The target is YdaF, a putative ribosomal N-acetyltransferase from Acidimicrobiaceae, possibly just one domain of the full protein: MLRPLRDTDFDRWNEVRVRCGDWLTQWEPLPPEGWGDPNGKRLYQSRCVAREQESRLGSAYAFGVFLEDNFIGEANLSGIQRGPVQTANIGYWIDKERAGKGYIPEAVAVIFKFAFEDLGLHRIAISIVPRNEPSHGVITKLGIRHEGIAVRYIEINGAWEDHDIFAITVEEWIERRRFFMDNFILRTPHR

The starting binder is a 63-residue miniprotein: MKEIELEFGDKKVKVRVTPQLYTPEFKEMLQKKVDELPTLDEVEDFLLVVEIQQYDGVTNFEF

Here is the predicted structure of the unmutated complex.
């Protein structure tokens, strides 16, 4: 299940972030100086406020990923551009103990459907540091096209890193809609 | 990033902004909102949200 994170989700979110530690943060930008504890309640609450405002503006949509009321990760649609571009980016992370079980591919497929059918976007991109094998596993399961390497694209953990760029267009979504629906979206919930 | 200094009572508070938002007009918008807030904690939370939104790529603000 995908829904925005709330103030009341902090304890669950914090437990996962702290326990996973560097397994997650090695693939993430460093927080700017002055933002305080990256896992703290103040920053968490301020992010909830910012994300809610971004969704009202239509510039981003951030979701908590839940398995039977258990918080397991986040998936987001961000950097929404309109006009002649009609594009956005998807990012995701998951609890280390839940990784590799198909939950993130399901979340991403749901976000594809939302982006293409509800928001009317034309193209979605996913950018992954080449050595980030778990994140590439999501791409492999979904069968998303590789477009190339964006050189030193995003500052990750203190360094400007190259990213593999993967993308899907609305035409590919339409052609493969049955595949995504049958294998990821309408699939019987995990037992 | 550039730094805007704002006033809250006899205290000074700061927020980082992109160069295109480093303008007297945006400083005035920020100061007006800060003037509406009752505590330093609320001011600091507001400015943190502004920084987060810029980090997220928001380029236009209304308060």
């Amino acid at each position: 299940m995908l829904r925005p994170l709330r103030d009341t989700d902090f304890d669950r979110w914090n437990e996962v972030r702290v326990r996973c530690g560097d397994w997650l943060t090695q693939w993430e930008p460093l927080p700017p100086e002055g933002w305080g504890d990256p896992n703290g309640k103040r920053l968490y609450q301020s992010r909830c406020v910012a994300r809610e405002q971004e969704s009202r503006l239509g510039s981003a949509y951030a979701f908590g990923v839940f398995l039977e009321d258990n918080f397991i990760g986040e998936a987001n649609l961000s950097g929404i551009q309109r006009g002649p571009v009609q594009t956005a980016n998807i990012g995701y992370w998951i609890d280390k103990e839940r990784a590799g079980k198909g939950y993130i591919p399901e979340a991403v497929a749901v976000i594809f459907k939302f982006a293409f059918e509800d928001l009317g976007l034309h193209r979605i991109a996913i950018s992954i540091v080449p050595r980030n094998e778990p994140s590439h596993g999501v791409i492999t399961k979904l069968g998303i096209r590789h477009e190339g390497i964006a050189v030193r694209y995003i500052e990750i953990n203190g360094a400007w890193e190259d990213h593999d760029i993967f993308a899907i267009t609305v035409e590919e979504w339409i052609e493969r809609r049955r595949f995504f629906m049958d294998n990821f979206i309408l699939r019987t919930p995990h037992r | 990033m550039k730094e805007i200094e704002l006033e809250f009572g006899d205290k000074k508070v700061k927020v980082r902004v992109t160069p295109q938002l480093y303008t007297p007009e945006f400083k005035e918008m920020l100061q007006k909102k800060v003037d509406e807030l009752p505590t330093l904690d609320e001011v600091e939370d507001f400015l943190l949200v502004v920084e987060i939104q810029q980090y997220d790529g928001v380029t236009n603000f209304e308060f």

The site on the target combines a loop, carrying Pro32, Glu33 and Trp35, with a helical stretch from Arg42 to Leu57. Along that stretch, small residues such as Ser46, Val49 and Ala50 lie among charged ones such as Arg42, Arg47 and Glu54. The binder meets this surface mainly with its second helix, while its Arg16 reaches over from a strand to the loop.

All the structures and outcomes here are computed, and none has been measured. Each mutant is built on and compared with the baseline, the best design so far.

The first mutant, Asp45→Arg + Ile52→Val, underperforms the starting design in silico. Both positions are on the binder's second helix. Asp45 forms a salt bridge with the target's Arg42, and arginine puts like charges side by side, although it finds a hydrogen bond to the target's Gln45. Ile52 rests against the target's Trp35, Leu43, Ser46, Arg47 and Ala50, while the shorter valine reaches only Trp35 and Arg47. The binder's Asp41 takes up a salt bridge with Arg42, but that apparently cannot make up the difference. Either mutation could be responsible, and neither is kept.

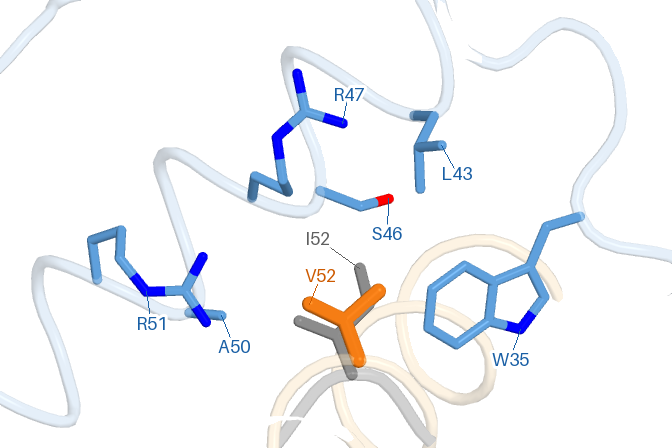
Ile52→Val beside the target's Trp35, Leu43, Ser46, Arg47 and Ala50, with the old side chain in gray, the new one in orange and target residues in blue. Throughout, dashed lines are the polar contacts of just the one model drawn; the discussion ignores those that don't recur across predictions.

Val49→Thr also underperforms in silico. The binder's Val49, on the same helix, lies against the target's Ser46, Val49 and Ala50. Threonine has nearly the same shape but trades a methyl for a hydroxyl, and it loses touch with Ser46. The likely cost is a polar group on a largely nonpolar patch, with no new hydrogen bond in return. Valine stays.

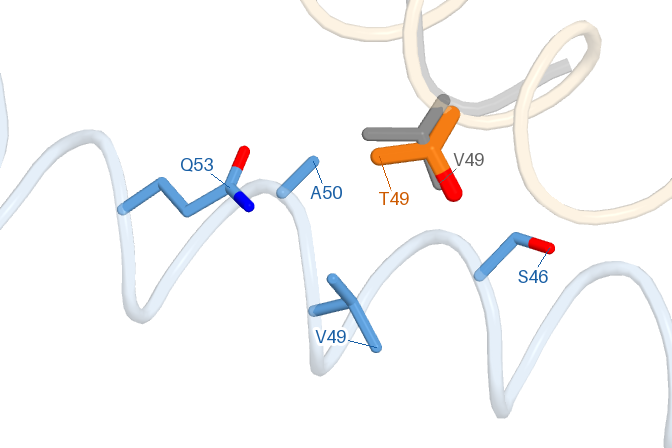
Val49→Thr facing the target's Ser46, Val49 and Ala50.

With Arg16→Lys + Leu48→Ala, the design underperforms by a wide margin in silico. The mutant cannot be placed reliably on the target, so only the old contacts offer clues. The binder's Arg16 hydrogen bonds to the backbone of the target's Glu33, and its Leu48 nestles against the target's Trp35, Leu43 and Ser46. Lysine keeps the charge but has less reach, and alanine removes most of a hydrophobic side chain. Either change might loosen the hold on the loop, and both are dropped.

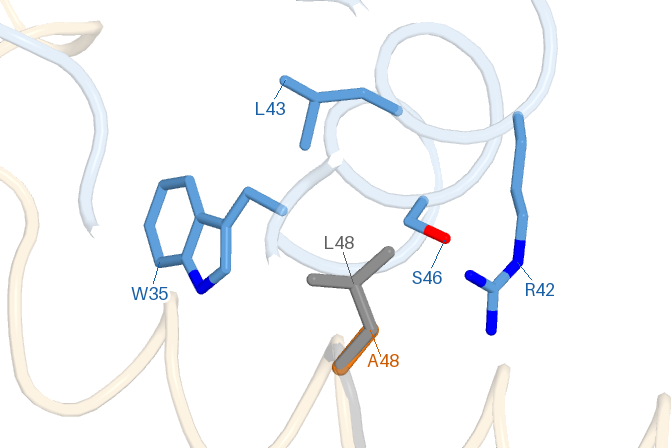
Leu48→Ala, overlaid on the baseline pose, with the target's Trp35, Arg42, Leu43 and Ser46.

Arg16→Gln + Leu48→Val + Ile52→Val + Tyr55→Phe likewise falls far short of the baseline in silico. Again the model finds no convincing binding arrangement. The binder's Leu48, Ile52 and Tyr55 line one face of its helix, and all touch the target's Trp35, with Tyr55 also covering Pro32. This mutant trims each of them and removes the charge at position 16. Several small losses around one tryptophan could add up, but their shares cannot be separated. The starting design remains the baseline.

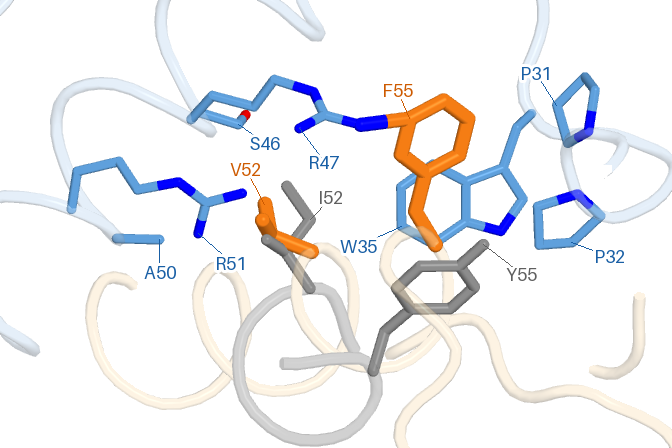
Ile52→Val and Tyr55→Phe near the target's Pro32, Trp35, Ser46, Arg47 and Ala50.

Glu44→Thr performs about the same as the baseline in silico. Glu44, on the binder's second helix, only grazes the target's Arg42. Threonine hydrogen bonds to that arginine, with a backbone hydrogen bond forming as well. These bonds may earn little because exposed polar groups are already well served by water. The mutation is not carried forward.

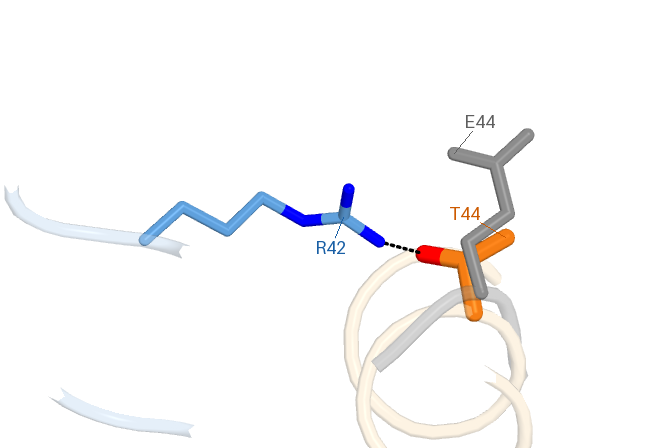
Glu44→Thr next to the target's Arg42.

Tyr55→Trp outperforms the baseline in silico. Toward the end of the binder's second helix, tryptophan touches the same target residues as tyrosine, Pro32 and Trp35, so new partners do not explain the gain. Its larger ring system plausibly covers them more fully, and proline and tryptophan both pair well with an aromatic face. Trp55 joins the baseline.

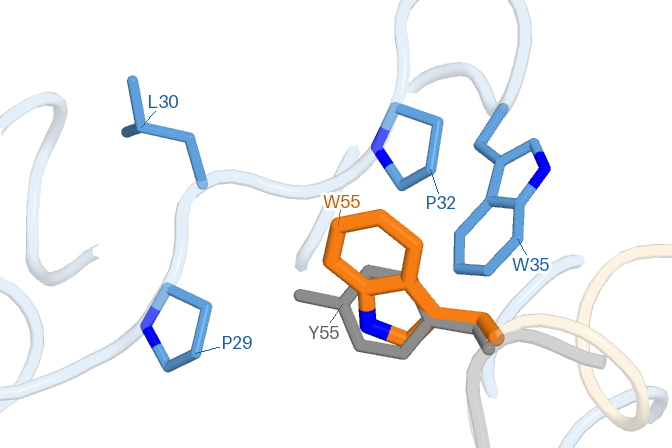
Tyr55→Trp against the target's Pro32 and Trp35.

The combination Glu44→Asp + Asp45→Tyr + Val49→Ile + Trp55→Phe heavily underperforms in silico. No dependable model of the complex emerges. In the current baseline, the binder's Glu44 and Asp45 both form salt bridges with the target's Arg42, and this mutant shortens one acid and removes the other. It also adds bulk opposite the target's Ser46, Val49 and Ala50, and shrinks the ring over its Pro32 and Trp35. Any of these could contribute, and all are discarded.

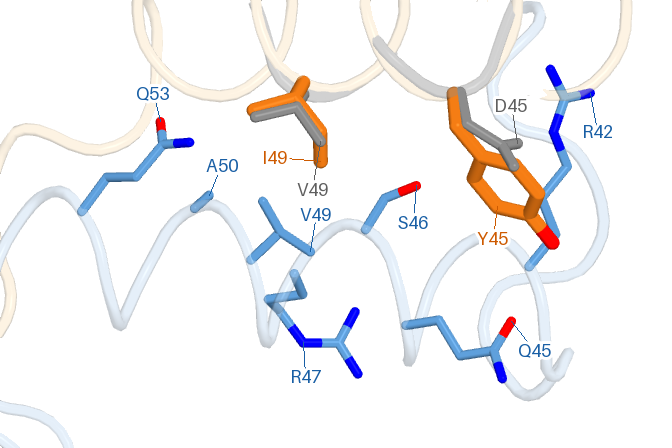
Val49→Ile and Asp45→Tyr, overlaid on the baseline pose, with the target's Arg42, Ser46, Val49 and Ala50.

Asp41→Glu + Gln53→Met outperforms the baseline in silico. Both lie on the binder's second helix, but position 41 has no lasting contact with the target before or after. The binder's Gln53 touches the target's Ala50 and hydrogen bonds to the target's own Gln53. Methionine gives up that bond and lies along Ala50, Gln53 and Glu54, where a flexible, nonpolar chain can use the carbon portions of polar side chains. This makes Met53 the likelier source of the gain, though it is not tested alone. The binder's Glu44 loses its salt bridge to the target's Arg42 along the way. Both mutations are kept.

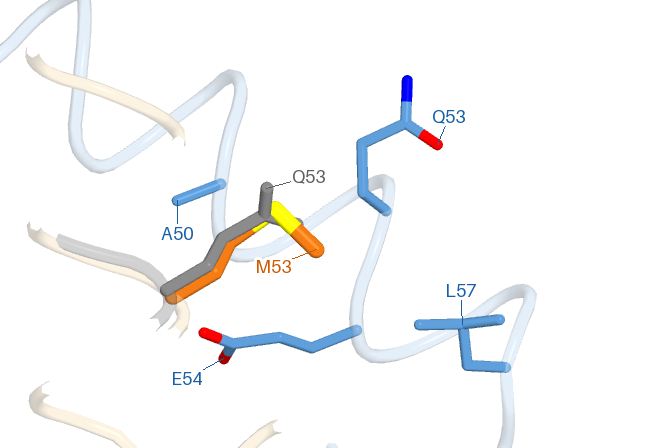
Gln53→Met beside the target's Ala50, Gln53 and Glu54.

Leu48→Lys underperforms the new baseline in silico. The binder's Leu48 now sits among the target's Trp35, Arg42, Leu43 and Ser46. Lysine keeps these contacts except for Arg42 and adds a hydrogen bond to the backbone of the target's Gly34. Nearby, the binder's Glu44 trades a backbone hydrogen bond to Arg42 for a salt bridge, and its Ile52 slips off the target's Leu43. A charged, unbranched chain probably fills this mostly hydrophobic spot less well, so leucine stays.

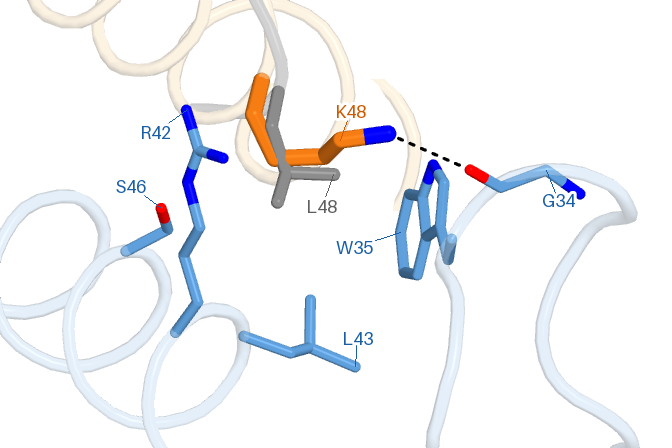
Leu48→Lys among the target's Gly34, Trp35, Arg42, Leu43 and Ser46.

Glu62→Asp leaves performance essentially unchanged in silico. This position is in the loop at the binder's C-terminus, where glutamate has no consistent partner. Aspartate merely brushes the target's Leu57, which fits the flat result. The baseline keeps Glu62.

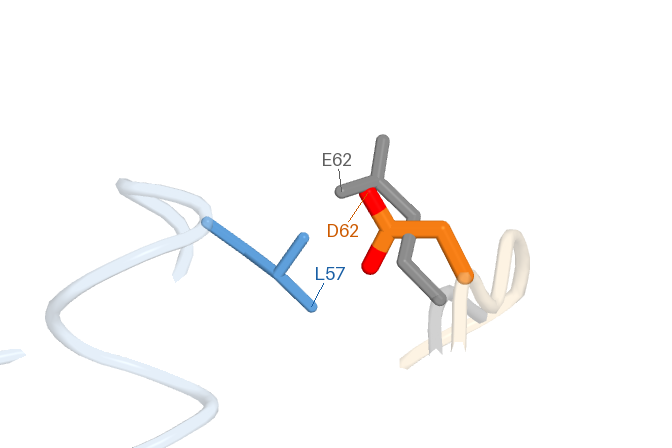
Glu62→Asp near the target's Leu57.

Lys12→Thr + Pro19→Gly + Gln54→Val + Glu62→Asp outperforms the baseline in silico. The binder's positions 12, 19 and 54, in a strand, a loop and the second helix respectively, make no persistent target contact with either residue. Asp62, however, now forms a salt bridge with the target's Arg56. Since the same mutation alone brings neither the bridge nor a gain, it cannot take sole credit. The others may subtly change how the binder folds or presents its tail, but the contacts do not show how. The whole set enters the baseline.

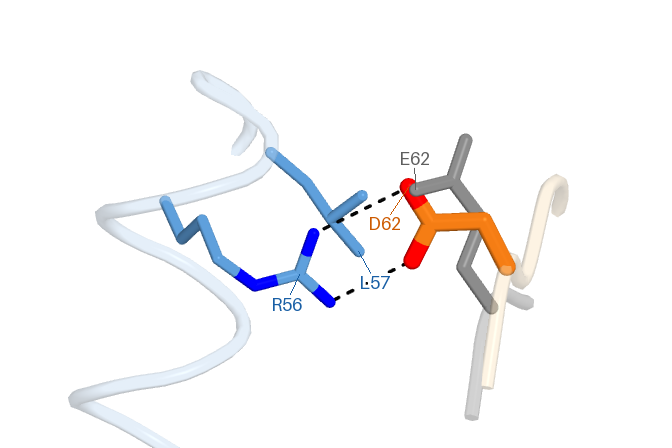
Glu62→Asp with the target's Arg56 and Leu57.

In silico, Val49→Leu + Ile52→Glu + Asn60→Gln + Asp62→His underperforms badly. The binder's Leu49 loses contact with the target's Ser46. Glu52 hydrogen bonds to Ser46 and the backbone of the target's Arg47, but lets go of Ala50 and brings a charge up against Trp35 and Leu43. Shielding a carboxylate from water there may cost more than those bonds repay. In the binder's tail, His62 gives up the salt bridge to the target's Arg56, while position 60 still only skims its Leu57. The blame cannot be apportioned, and nothing is kept.

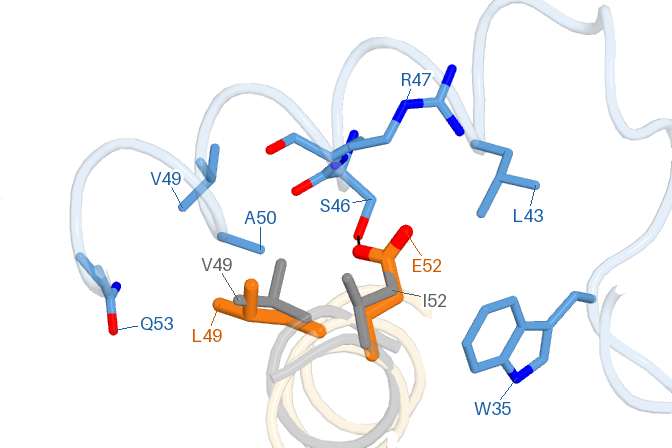
Ile52→Glu and Val49→Leu facing the target's Trp35, Leu43, Ser46, Arg47, Val49 and Ala50.

Glu44→Asp + Glu51→Thr + Asp56→Leu + Asn60→Thr greatly underperforms in silico. On paper, Leu56 looks helpful, since it removes a binder acid from beside the target's Glu54 and leans on both Glu54 and Arg51. But the binder's Glu51 hydrogen bonds to the target's Trp35, and the shorter threonine touches that residue without making the bond. The link from the binder's Arg16 to the backbone of the target's Glu33 disappears too, while binder positions 44 and 60 remain marginal. Losing these ties to the loop is a plausible cause, though not an isolated one. The baseline stands.

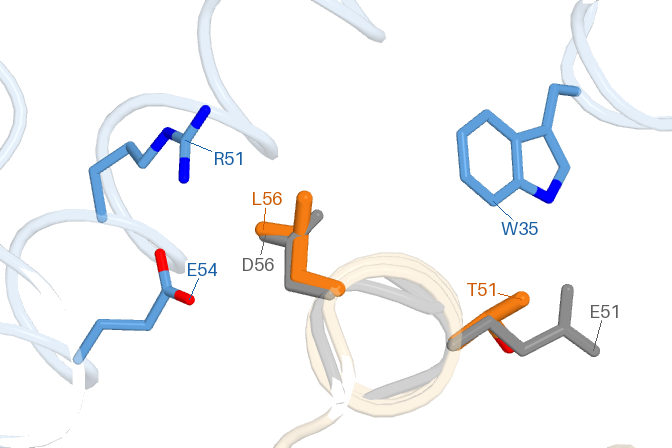
Asp56→Leu and Glu51→Thr with the target's Trp35, Arg51 and Glu54.

Met53→Trp underperforms by a large margin in silico. The binder's new tryptophan still touches the target's Ala50, Gln53 and Glu54, and even adds a hydrogen bond to the backbone of Ala50. The contacts alone do not explain the drop. A broad, rigid ring may fit poorly where methionine can bend to follow the helix surface, and methionine is retained.

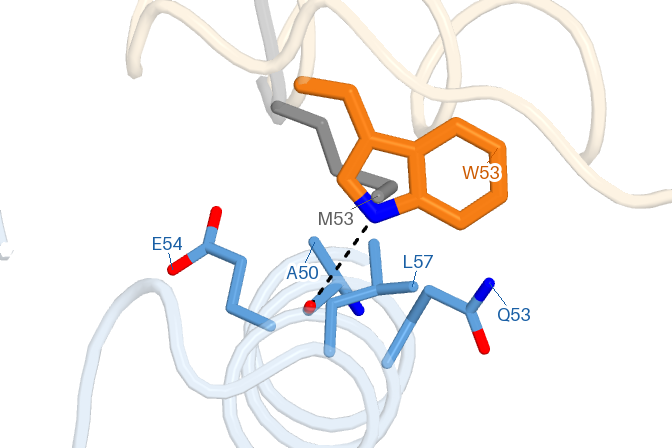
Met53→Trp beside the target's Ala50, Gln53 and Glu54.

Met53→Tyr, too, lands far below the baseline in silico. Tyrosine keeps methionine's partners, but the binder's Ile52 loses the target's Leu43, and its Asp62 loses the salt bridge to the target's Arg56. This suggests that the ring nudges the binder out of position. Together with the tryptophan result, it points to a spot that accommodates slender chains better than aromatic ones. Met53 stays.

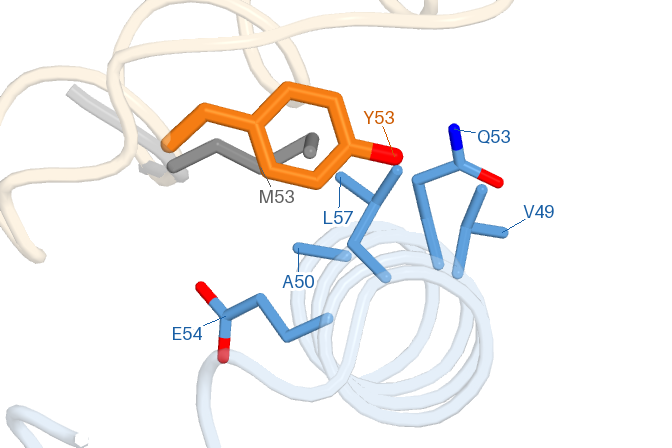
Met53→Tyr beside the target's Ala50, Gln53 and Glu54.

The best design overall carries Lys12→Thr + Pro19→Gly + Asp41→Glu + Gln53→Met + Gln54→Val + Tyr55→Trp + Glu62→Asp. It far outperforms the starting design in silico, and its interface is predicted with confidence.

Its sequence is: MKEIELEFGDKTVKVRVTGQLYTPEFKEMLQKKVDELPTLEEVEDFLLVVEIMVWDGVTNFDF

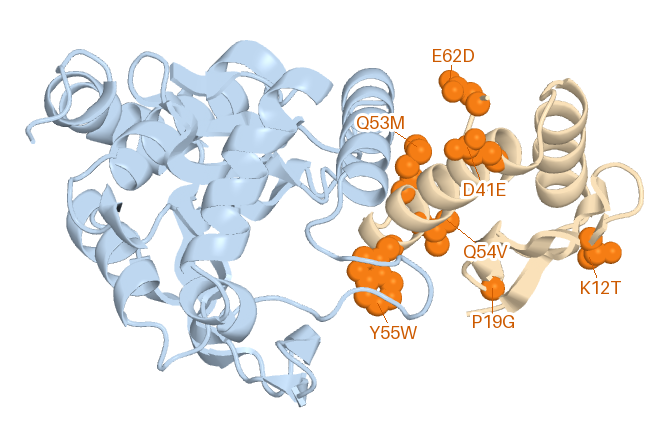
The final complex, with the target in pale blue, the binder in pale orange and the side chains that differ from the start as orange spheres.

For this target, the predictions favor a helix with a well-fitted hydrophobic face. On the binder, that means Leu48 and Ile52 against the target's Trp35, Leu43 and Ser46, a small nonpolar Val49 opposite its Val49 and Ala50, a large aromatic Trp55 over its Pro32 and Trp35, and a flexible Met53 along its Ala50, Gln53 and Glu54.

The favored designs also keep polar ties around that face: from the binder's Arg16 to the target's Glu33 backbone, from Glu51 to the target's Trp35, from Asp45 to the target's Arg42 and, in the best design, from Asp62 to the target's Arg56. The evidence for these, as for Ile52, is less direct because it comes from combined mutations.

The predictions disfavor lysine at binder position 48, threonine at 49 and aromatic rings at 53. More tentatively, they argue against shrinking Leu48 or Ile52, placing a charge at 52, or setting a positive residue opposite the target's Arg42. An extra hydrogen bond is not enough to improve predicted binding in these mutants, where close nonpolar fit appears to matter more.